A single tyrosine stood out at this binding site. It sat on a strand of our target, a bacterial FeoA family protein, where the starting nanobody met it with both aromatic rings and hydrogen bonds. Every structure and outcome we will discuss was predicted by computer, and none was checked by experiment.

The target sequence: MKKLNELQAGNVGKVQSIGGDVHFQSRITSIGLTPGSIVEIVQNKRKRPLLIYSRDSLIAINRKDAELIEMKGN

The starting nanobody: QVQLQESGGGLVQPGGSLRLSCAASGFTFSDSEMSWVRQAPGEGREWVSYINPDGDRTYYADSVKGRFTIARDNVKNTLYLLMDSLKSDDTAVYYCARLGDSGSSDVVDELFDVWGQGTQVTVSS

In silico complex, binder last:
């Protein structure tokens, strides 16, 4: 089971669960990520937010937030 | 010095086509991720399209998918936006932008560290 920040640019994955507390989960949901969301990693470089593509939108997520988002395995 | 210079905008009728160009200088263009971003009058910036350094991964906003094509020529250090089936809603200033090495928080526009001055696209009958 990988976290969102562990996927490489060009990888496609499906969100399995969103960790953290209720405030975090609400914030992540408000930007369009929920269990079942299909996500493609656009750019994953250290020292800057993760850049992803989901639902035809470009979304920036800081790296610590991405560590709380579990991606579905094969 | 690092520069981006857009060109190719103009007045076009609905259903028309335009090709925008963005000349890059002062940095290694072929190593950079690039985007087009547009701003309509009285509105915030809207991300349009993104292309990776090799040009083999491209992404589009819903509003332009299927009508616009981003491309790059790493020999000529030029980014392109091929716009087909233009609509009045596409009227905006179009900017090319380079993705920077660092950025604050979750605001996508703040991730771009170099911007051109923009080129105006106007779609009207």
């Amino acid at each position: 089971m990988k976290k969102l920040n562990e996927l490489q640019a060009g990888n496609v994955g499906k969100v399995q669960s969103i960790g953290g507390d209720v405030h975090f989960q609400s914030r992540i949901t408000s930007i369009g990520l929920t269990p079942g969301s299909i996500v493609e990693i656009v750019q994953n470089k250290r020292k800057r937010p993760l850049l992803i593509y989901s639902r035809d939108s470009l979304i920036a997520i800081n790296r610590k937030d991405a560590e709380l988002i579990e991606m579905k395995g094969n | 010095q690092v520069q981006l210079q857009e060109s190719g905008g103009g007045l076009v009728q609905p259903g028309g086509s335009l090709r925008l160009s963005c000349a890059a200088s002062g940095f290694t263009f072929s190593d950079s991720e690039m985007s087009w971003v547009r701003q309509a009058p009285g509105e915030g910036r809207e991300w349009v399209s993104y292309i990776n350094p090799d040009g083999d991964r491209t992404y589009y906003a819903d509003s332009v998918k299927g009508r616009f094509t981003i491309a790059r020529d790493n020999v000529k250090n030029t980014l392109y936006l091929l716009m087909d089936s233009l609509k009045s809603d596409d009227t905006a200033v179009y900017y090319c932008a380079r993705l920077g090495d660092s950025g604050s928080s979750d605001v996508v526009d703040e991730l771009f560290d170099v911007w051109g001055q923009g080129t105006q696209v106007t779609v009207s009958s």

Numbering is sequential along each chain, with no antibody scheme. That tyrosine was target Y53. Binder W47 and Y59 lay against it, while K65 and the backbone of Y60 hydrogen-bonded to it. The target's strands also offered the nonpolar V42, L51, L58 and A60, and a loop carried the positive K45 and R48. A script chose the replacements, making each on the best design so far.

## Step 1: Y50K

Y50K, in CDR2, ranked far worse than the starting design. The tyrosine had rested on target V42 and L51, and with lysine the complex could not be placed reliably. Putting a charge against those nonpolar side chains was probably costly, though there was no trustworthy structure to confirm it.

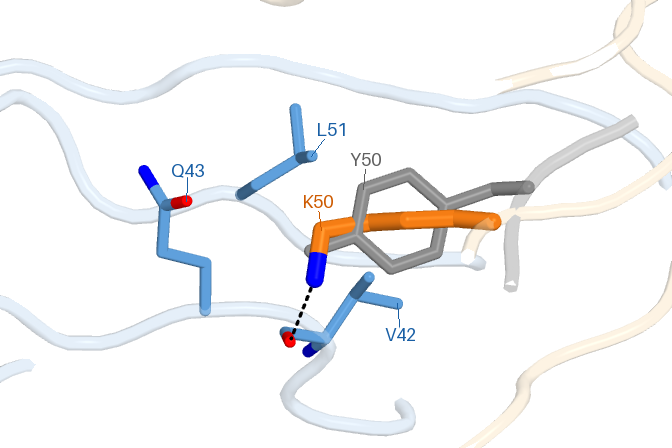
Y50K beside target V42, Q43 and L51, with the old side chain gray, the new one orange and target residues blue. Throughout, dashed lines are the polar contacts of just the one model drawn; the discussion ignores those that don't recur across predictions.

## Step 2: Y50I

At the same position, Y50I was predicted to bind more tightly. Isoleucine kept the contact with target V42 and exchanged L51 for L58. Binder E33 lost its salt bridge to target K45, but a compact nonpolar side chain apparently suited this greasy patch well enough to compensate. Y50I was carried forward.

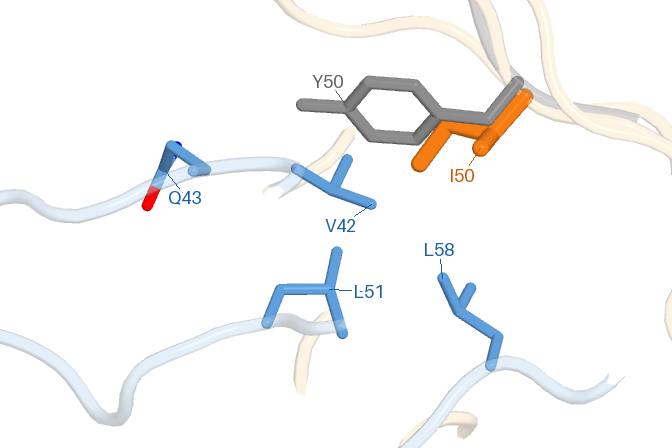
Y50I with target V42, Q43, L51 and L58.

## Step 3: V108N

V108N, in CDR3, was expected to reduce affinity. Valine had lain across target L58, I59 and A60, whereas asparagine found no lasting partner, and binder L111 slipped off target P49. An amide gives up water when it is buried, and this nonpolar stretch presumably offered little in return.

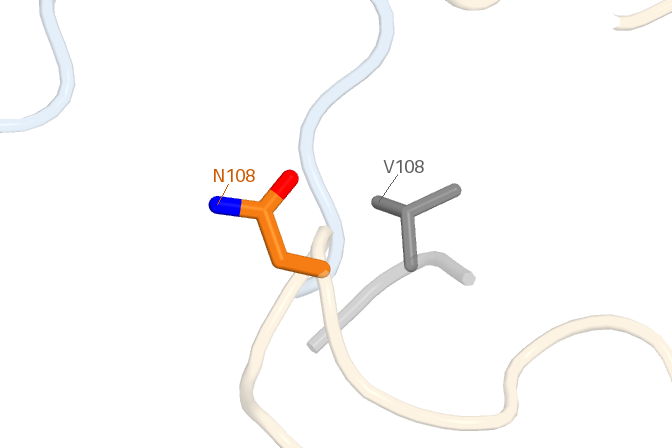
V108N, with the old binder overlaid on the new pose and no target residue near enough to draw.

## Step 4: R57Y

With R57Y, in CDR2, the nanobody was predicted to bind much more weakly. Arginine had touched target A9 and G10 and hydrogen-bonded to the backbone of V42. Tyrosine reached A9 and K45 but made no such bond, and the whole binder shifted. New contacts formed around target R48, while binder Y60 lost its bond to target Y53. The arginine seemed to help set the binding orientation.

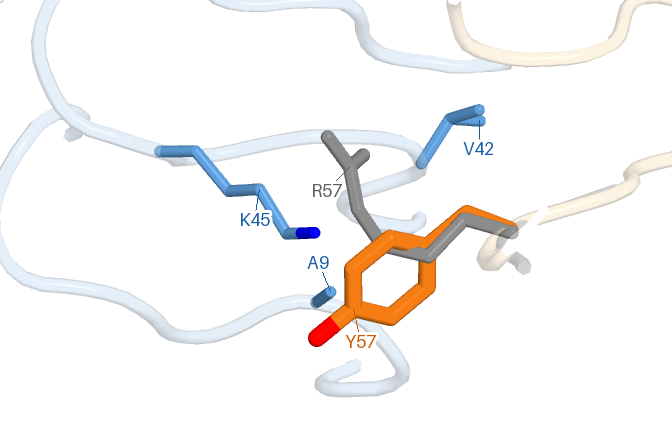
R57Y with target A9, V42 and K45, the old binder overlaid on the new pose.

## Step 5: D106N

D106N, in CDR3, ranked better. Aspartate had only grazed target R27 and A60, but asparagine settled against I31, on a target helix, and hydrogen-bonded to its backbone. The likely reason was that an amide can donate a hydrogen bond, which a charged carboxylate cannot.

Elsewhere, binder D31 and E33 engaged target K45, while binder I50 left target V42 and binder V108 left target L58. This became the best design so far.

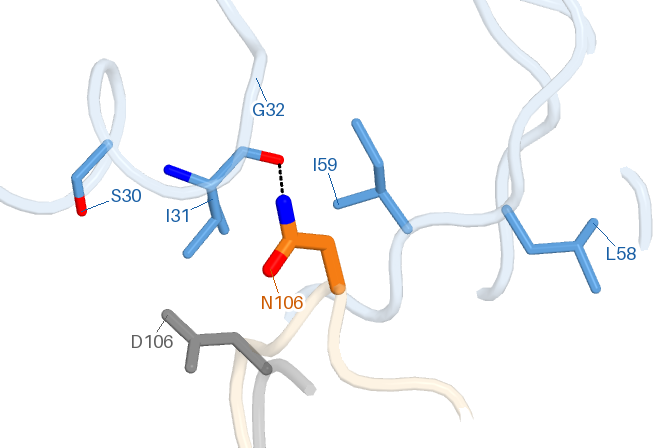
D106N with target S30, I31, G32, L58 and I59, the old binder overlaid on the new pose.

## Step 6: D31Y

Predicted affinity was essentially unchanged by D31Y, in CDR1. Both residues bonded to target K45 through their own backbone, which may explain why such different side chains did equally well. The aspartate stayed.

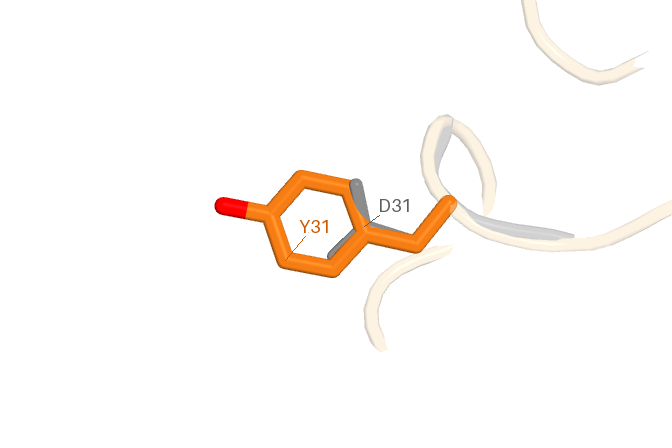
D31Y, with no target residue near enough to draw.

## Step 7: S102E

Back in CDR3, S102E ranked worse. Serine and glutamate alike merely brushed target P49 and A60. The losses were among the neighbours: binder L99 came off target Q43, and binder D101 off target R48 and P49. A longer acidic side chain next to D101 may have unsettled the loop.

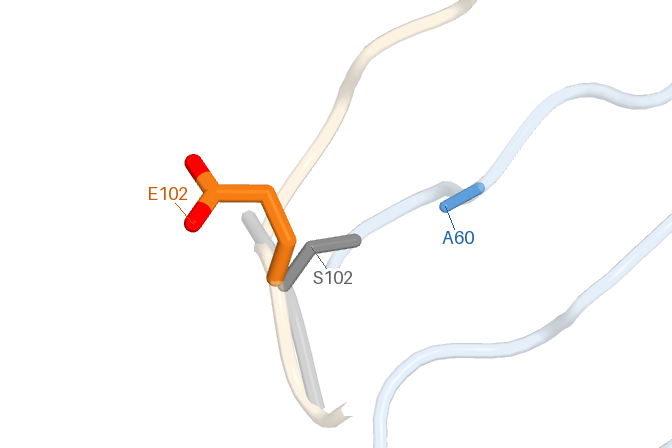
S102E beside target A60.

## Step 8: L111K

L111K, also in CDR3, was expected to reduce affinity sharply. In the best design so far, this leucine leaned on target L58. Lysine touched both L58 and L51, while binder D31 lost its bond to target K45. Contact alone was evidently not enough, and the probable cost was bringing a charge up against the target's leucines.

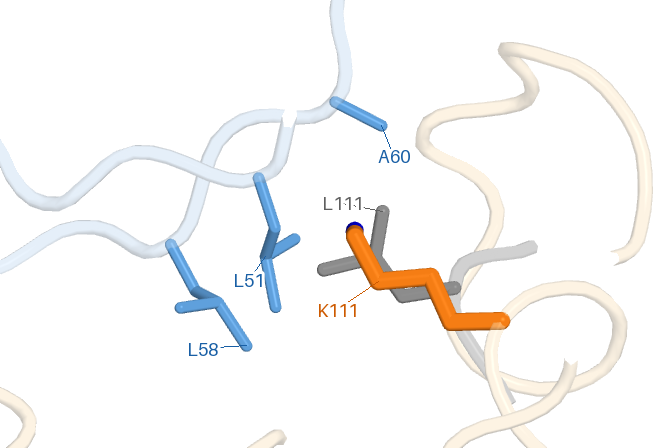
L111K with target L51, L58 and A60.

## Step 9: G100Y

The CDR3 replacement G100Y ranked far worse. Glycine's backbone had hydrogen-bonded to target R48, and tyrosine held no stable contact with the target. Other parts of the interface changed too, including the loss of the bond from binder R57 to target V42. The loop may have needed glycine's small size or its freedom to bend.

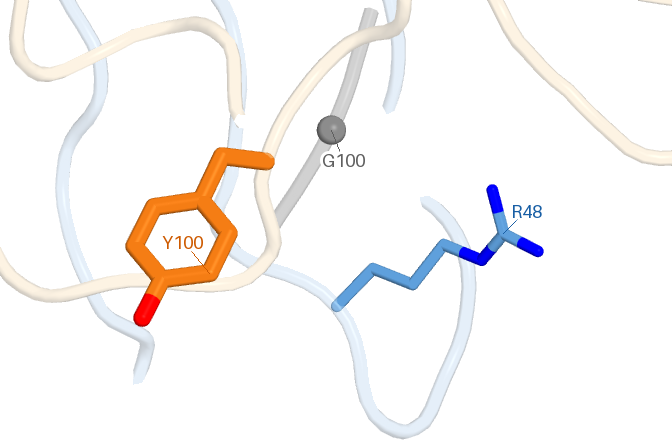
G100Y beside target R48.

## Step 10: S102I

S102I was predicted to bind far more weakly. Isoleucine pressed against target A60, which serine had scarcely reached, and binder D101 lost touch with target P49. Those modest changes did not explain so large a drop. Taken with the glutamate result, it suggested that this CDR3 position preferred a small residue.

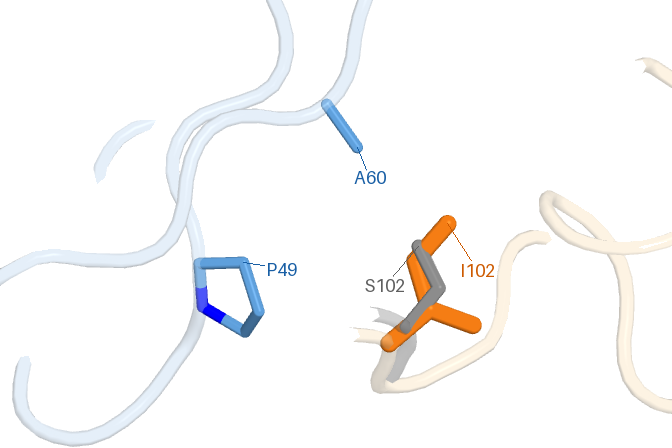
S102I with target P49 and A60.

## Step 11: N106Y

N106Y ranked worse than the best design so far. Tyrosine gave up asparagine's hold on target I31 and lay along A60, I61 and N62, hydrogen-bonding to D65 and the N62 backbone. Meanwhile binder S104 lost its own bond to that backbone. The ring seemed to abandon a useful site only to compete with a CDR3 neighbour.

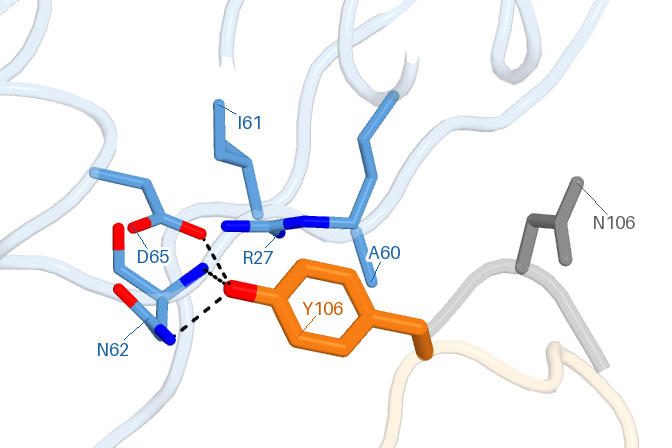
N106Y with target R27, A60, I61, N62 and D65, the old binder overlaid on the new pose.

## Step 12: S105D

Next door, S105D was expected to reduce affinity. Serine had paired backbone to backbone with target A60. Aspartate lost that pairing and, although it bonded to the backbone of target N62, came close to the negative D65. Repulsion was a plausible cost, along with the lost bond from binder G100 to target R48.

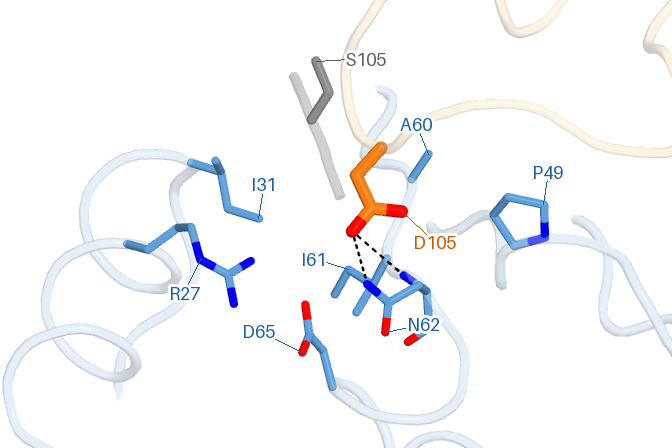
S105D with target residues including A60, I61, N62 and D65.

## Step 13: S105G

With S105G, binding was predicted to be weaker. The backbone bond to target A60 survived, so the contacts offered no explanation. Glycine may have made the loop more flexible, and thus more costly to hold in its bound shape.

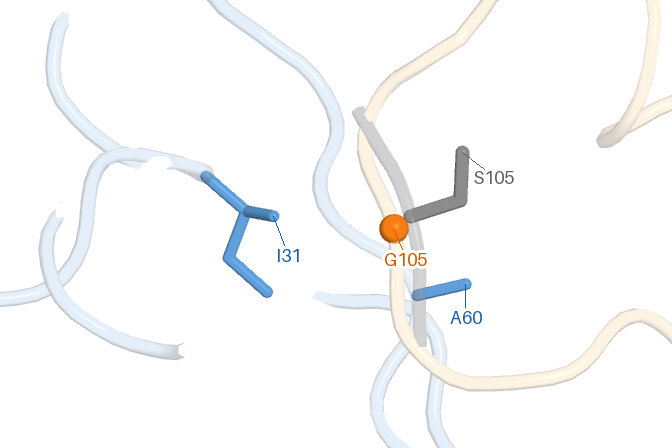
S105G with target I31 and A60.

## Step 14: S104W

S104W, in the same stretch of CDR3, ranked far worse. Serine had hydrogen-bonded to target D65 and the N62 backbone. Tryptophan spread over target F24, R27, I28, I31 and D65 but made neither bond, and binder L99 and D101 lost contacts. The broader nonpolar contact apparently could not replace a small, well-placed hydroxyl.

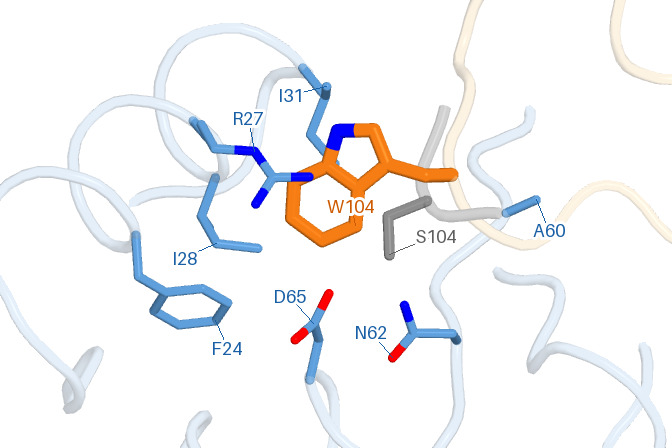
S104W with target residues including F24, R27, I28, I31, N62 and D65.

## Step 15: D101A

D101A, in CDR3, was expected to enhance affinity. Aspartate had lain against target R48 and P49 and formed a salt bridge with the arginine, whereas alanine only skimmed P49 and A60. Binder G100 also lost its bond to R48, but binder S104 gained one to the side chain of target N62.

Salt bridges can be worth little when water competes for both charges, and releasing this one may have let the loop settle better farther along. D101A was carried forward.

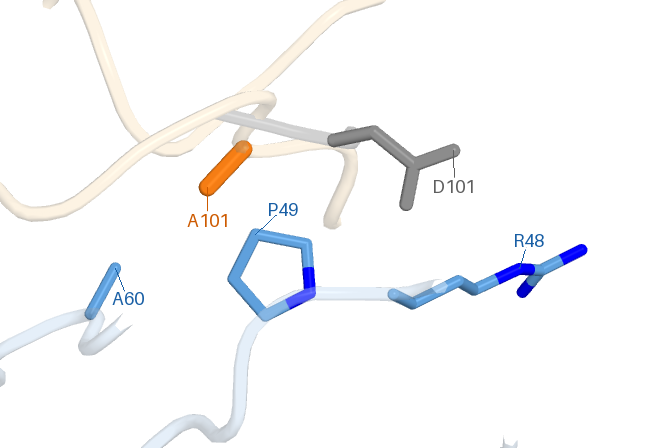
D101A with target R48, P49 and A60.

## Step 16: L99A

L99A, early in CDR3, ranked about the same. Alanine hardly reached target Q43 and L51, where leucine had rested, and binder R57 lost its bond to target V42. New contacts perhaps made up the difference, among them binder I50 with target V42 and binder N106 with the backbone of target S30. Leucine was retained.

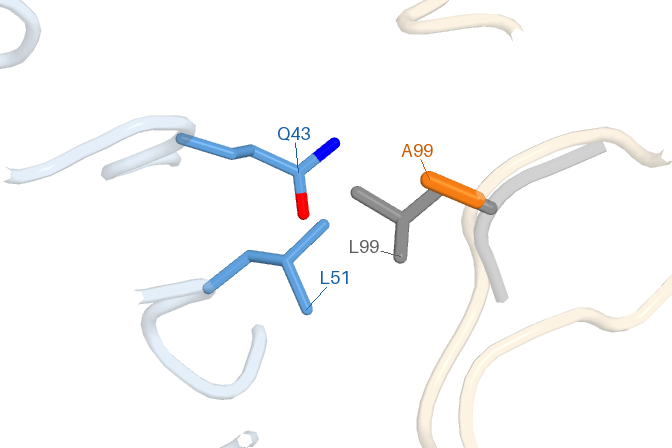
L99A with target Q43 and L51.

## Step 17: N106V

N106V was predicted to bind much more weakly. Valine's side chain could not make asparagine's bond to the backbone of target I31, and it found no other consistent contact. Binder S104 also lost its side-chain partner, target N62. With aspartate, tyrosine and valine all behind asparagine, this position appeared to favor a compact hydrogen-bond donor.

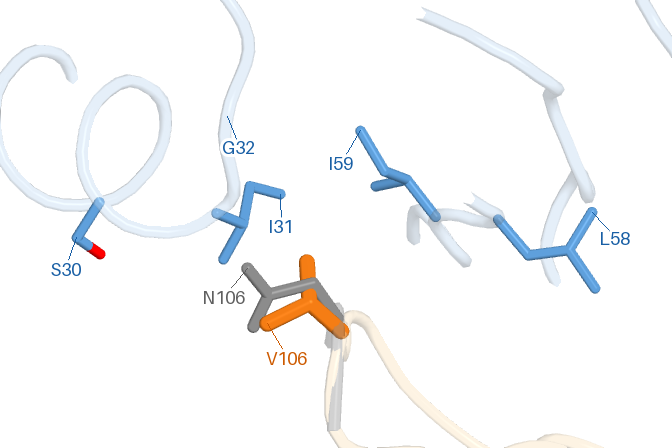
N106V with target S30, I31, G32, L58 and I59.

## What the predictions favored

The best design overall carried Y50I/D101A/D106N. It ranked far better than the starting nanobody, and its interface was predicted with confidence.

Its sequence: QVQLQESGGGLVQPGGSLRLSCAASGFTFSDSEMSWVRQAPGEGREWVSIINPDGDRTYYADSVKGRFTIARDNVKNTLYLLMDSLKSDDTAVYYCARLGASGSSNVVDELFDVWGQGTQVTVSS

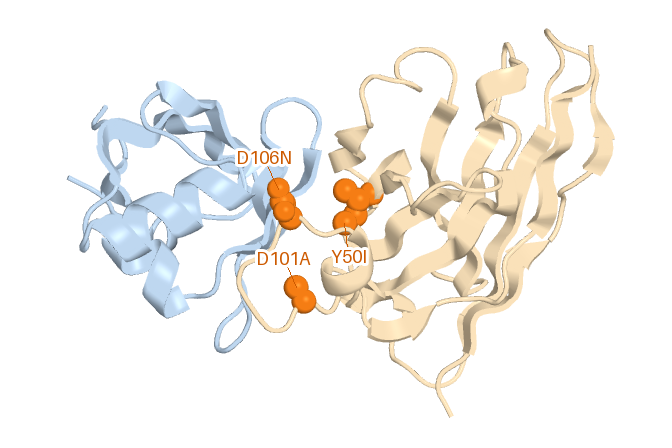
The final complex, with the target pale blue, the binder pale orange and the Y50I/D101A/D106N side chains as orange spheres.

So what did this target want from a binder? Around target Y53, the modelled interface rested on the binder's aromatic W47 and Y59, the Y60 backbone, and K65, which also paired with target D56. Binder E33 held target Q43 and K45. None of these was varied, so the case for them came from contacts alone. At binder position 57, arginine, reaching the backbone of target V42, was strongly preferred to tyrosine.

Toward the target's nonpolar strands, the predictions favored aliphatic side chains: isoleucine at binder position 50 and leucine at 111. Valine beat asparagine at 108, although it was not among the final contacts.

Along CDR3, they favored small residues at 100 to 102, then compact polar ones: S104 for target N62 and D65, S105 for the backbone of target A60, and N106 for that of target I31. Binder position 31 tolerated tyrosine, and 99 tolerated alanine. The things to avoid, by these predictions, were lysine against the nonpolar patch, an acid at 102 or 105, glycine at 105, and bulky or greasy replacements at 100, 102, 104 and 106, even when they touched more of the target.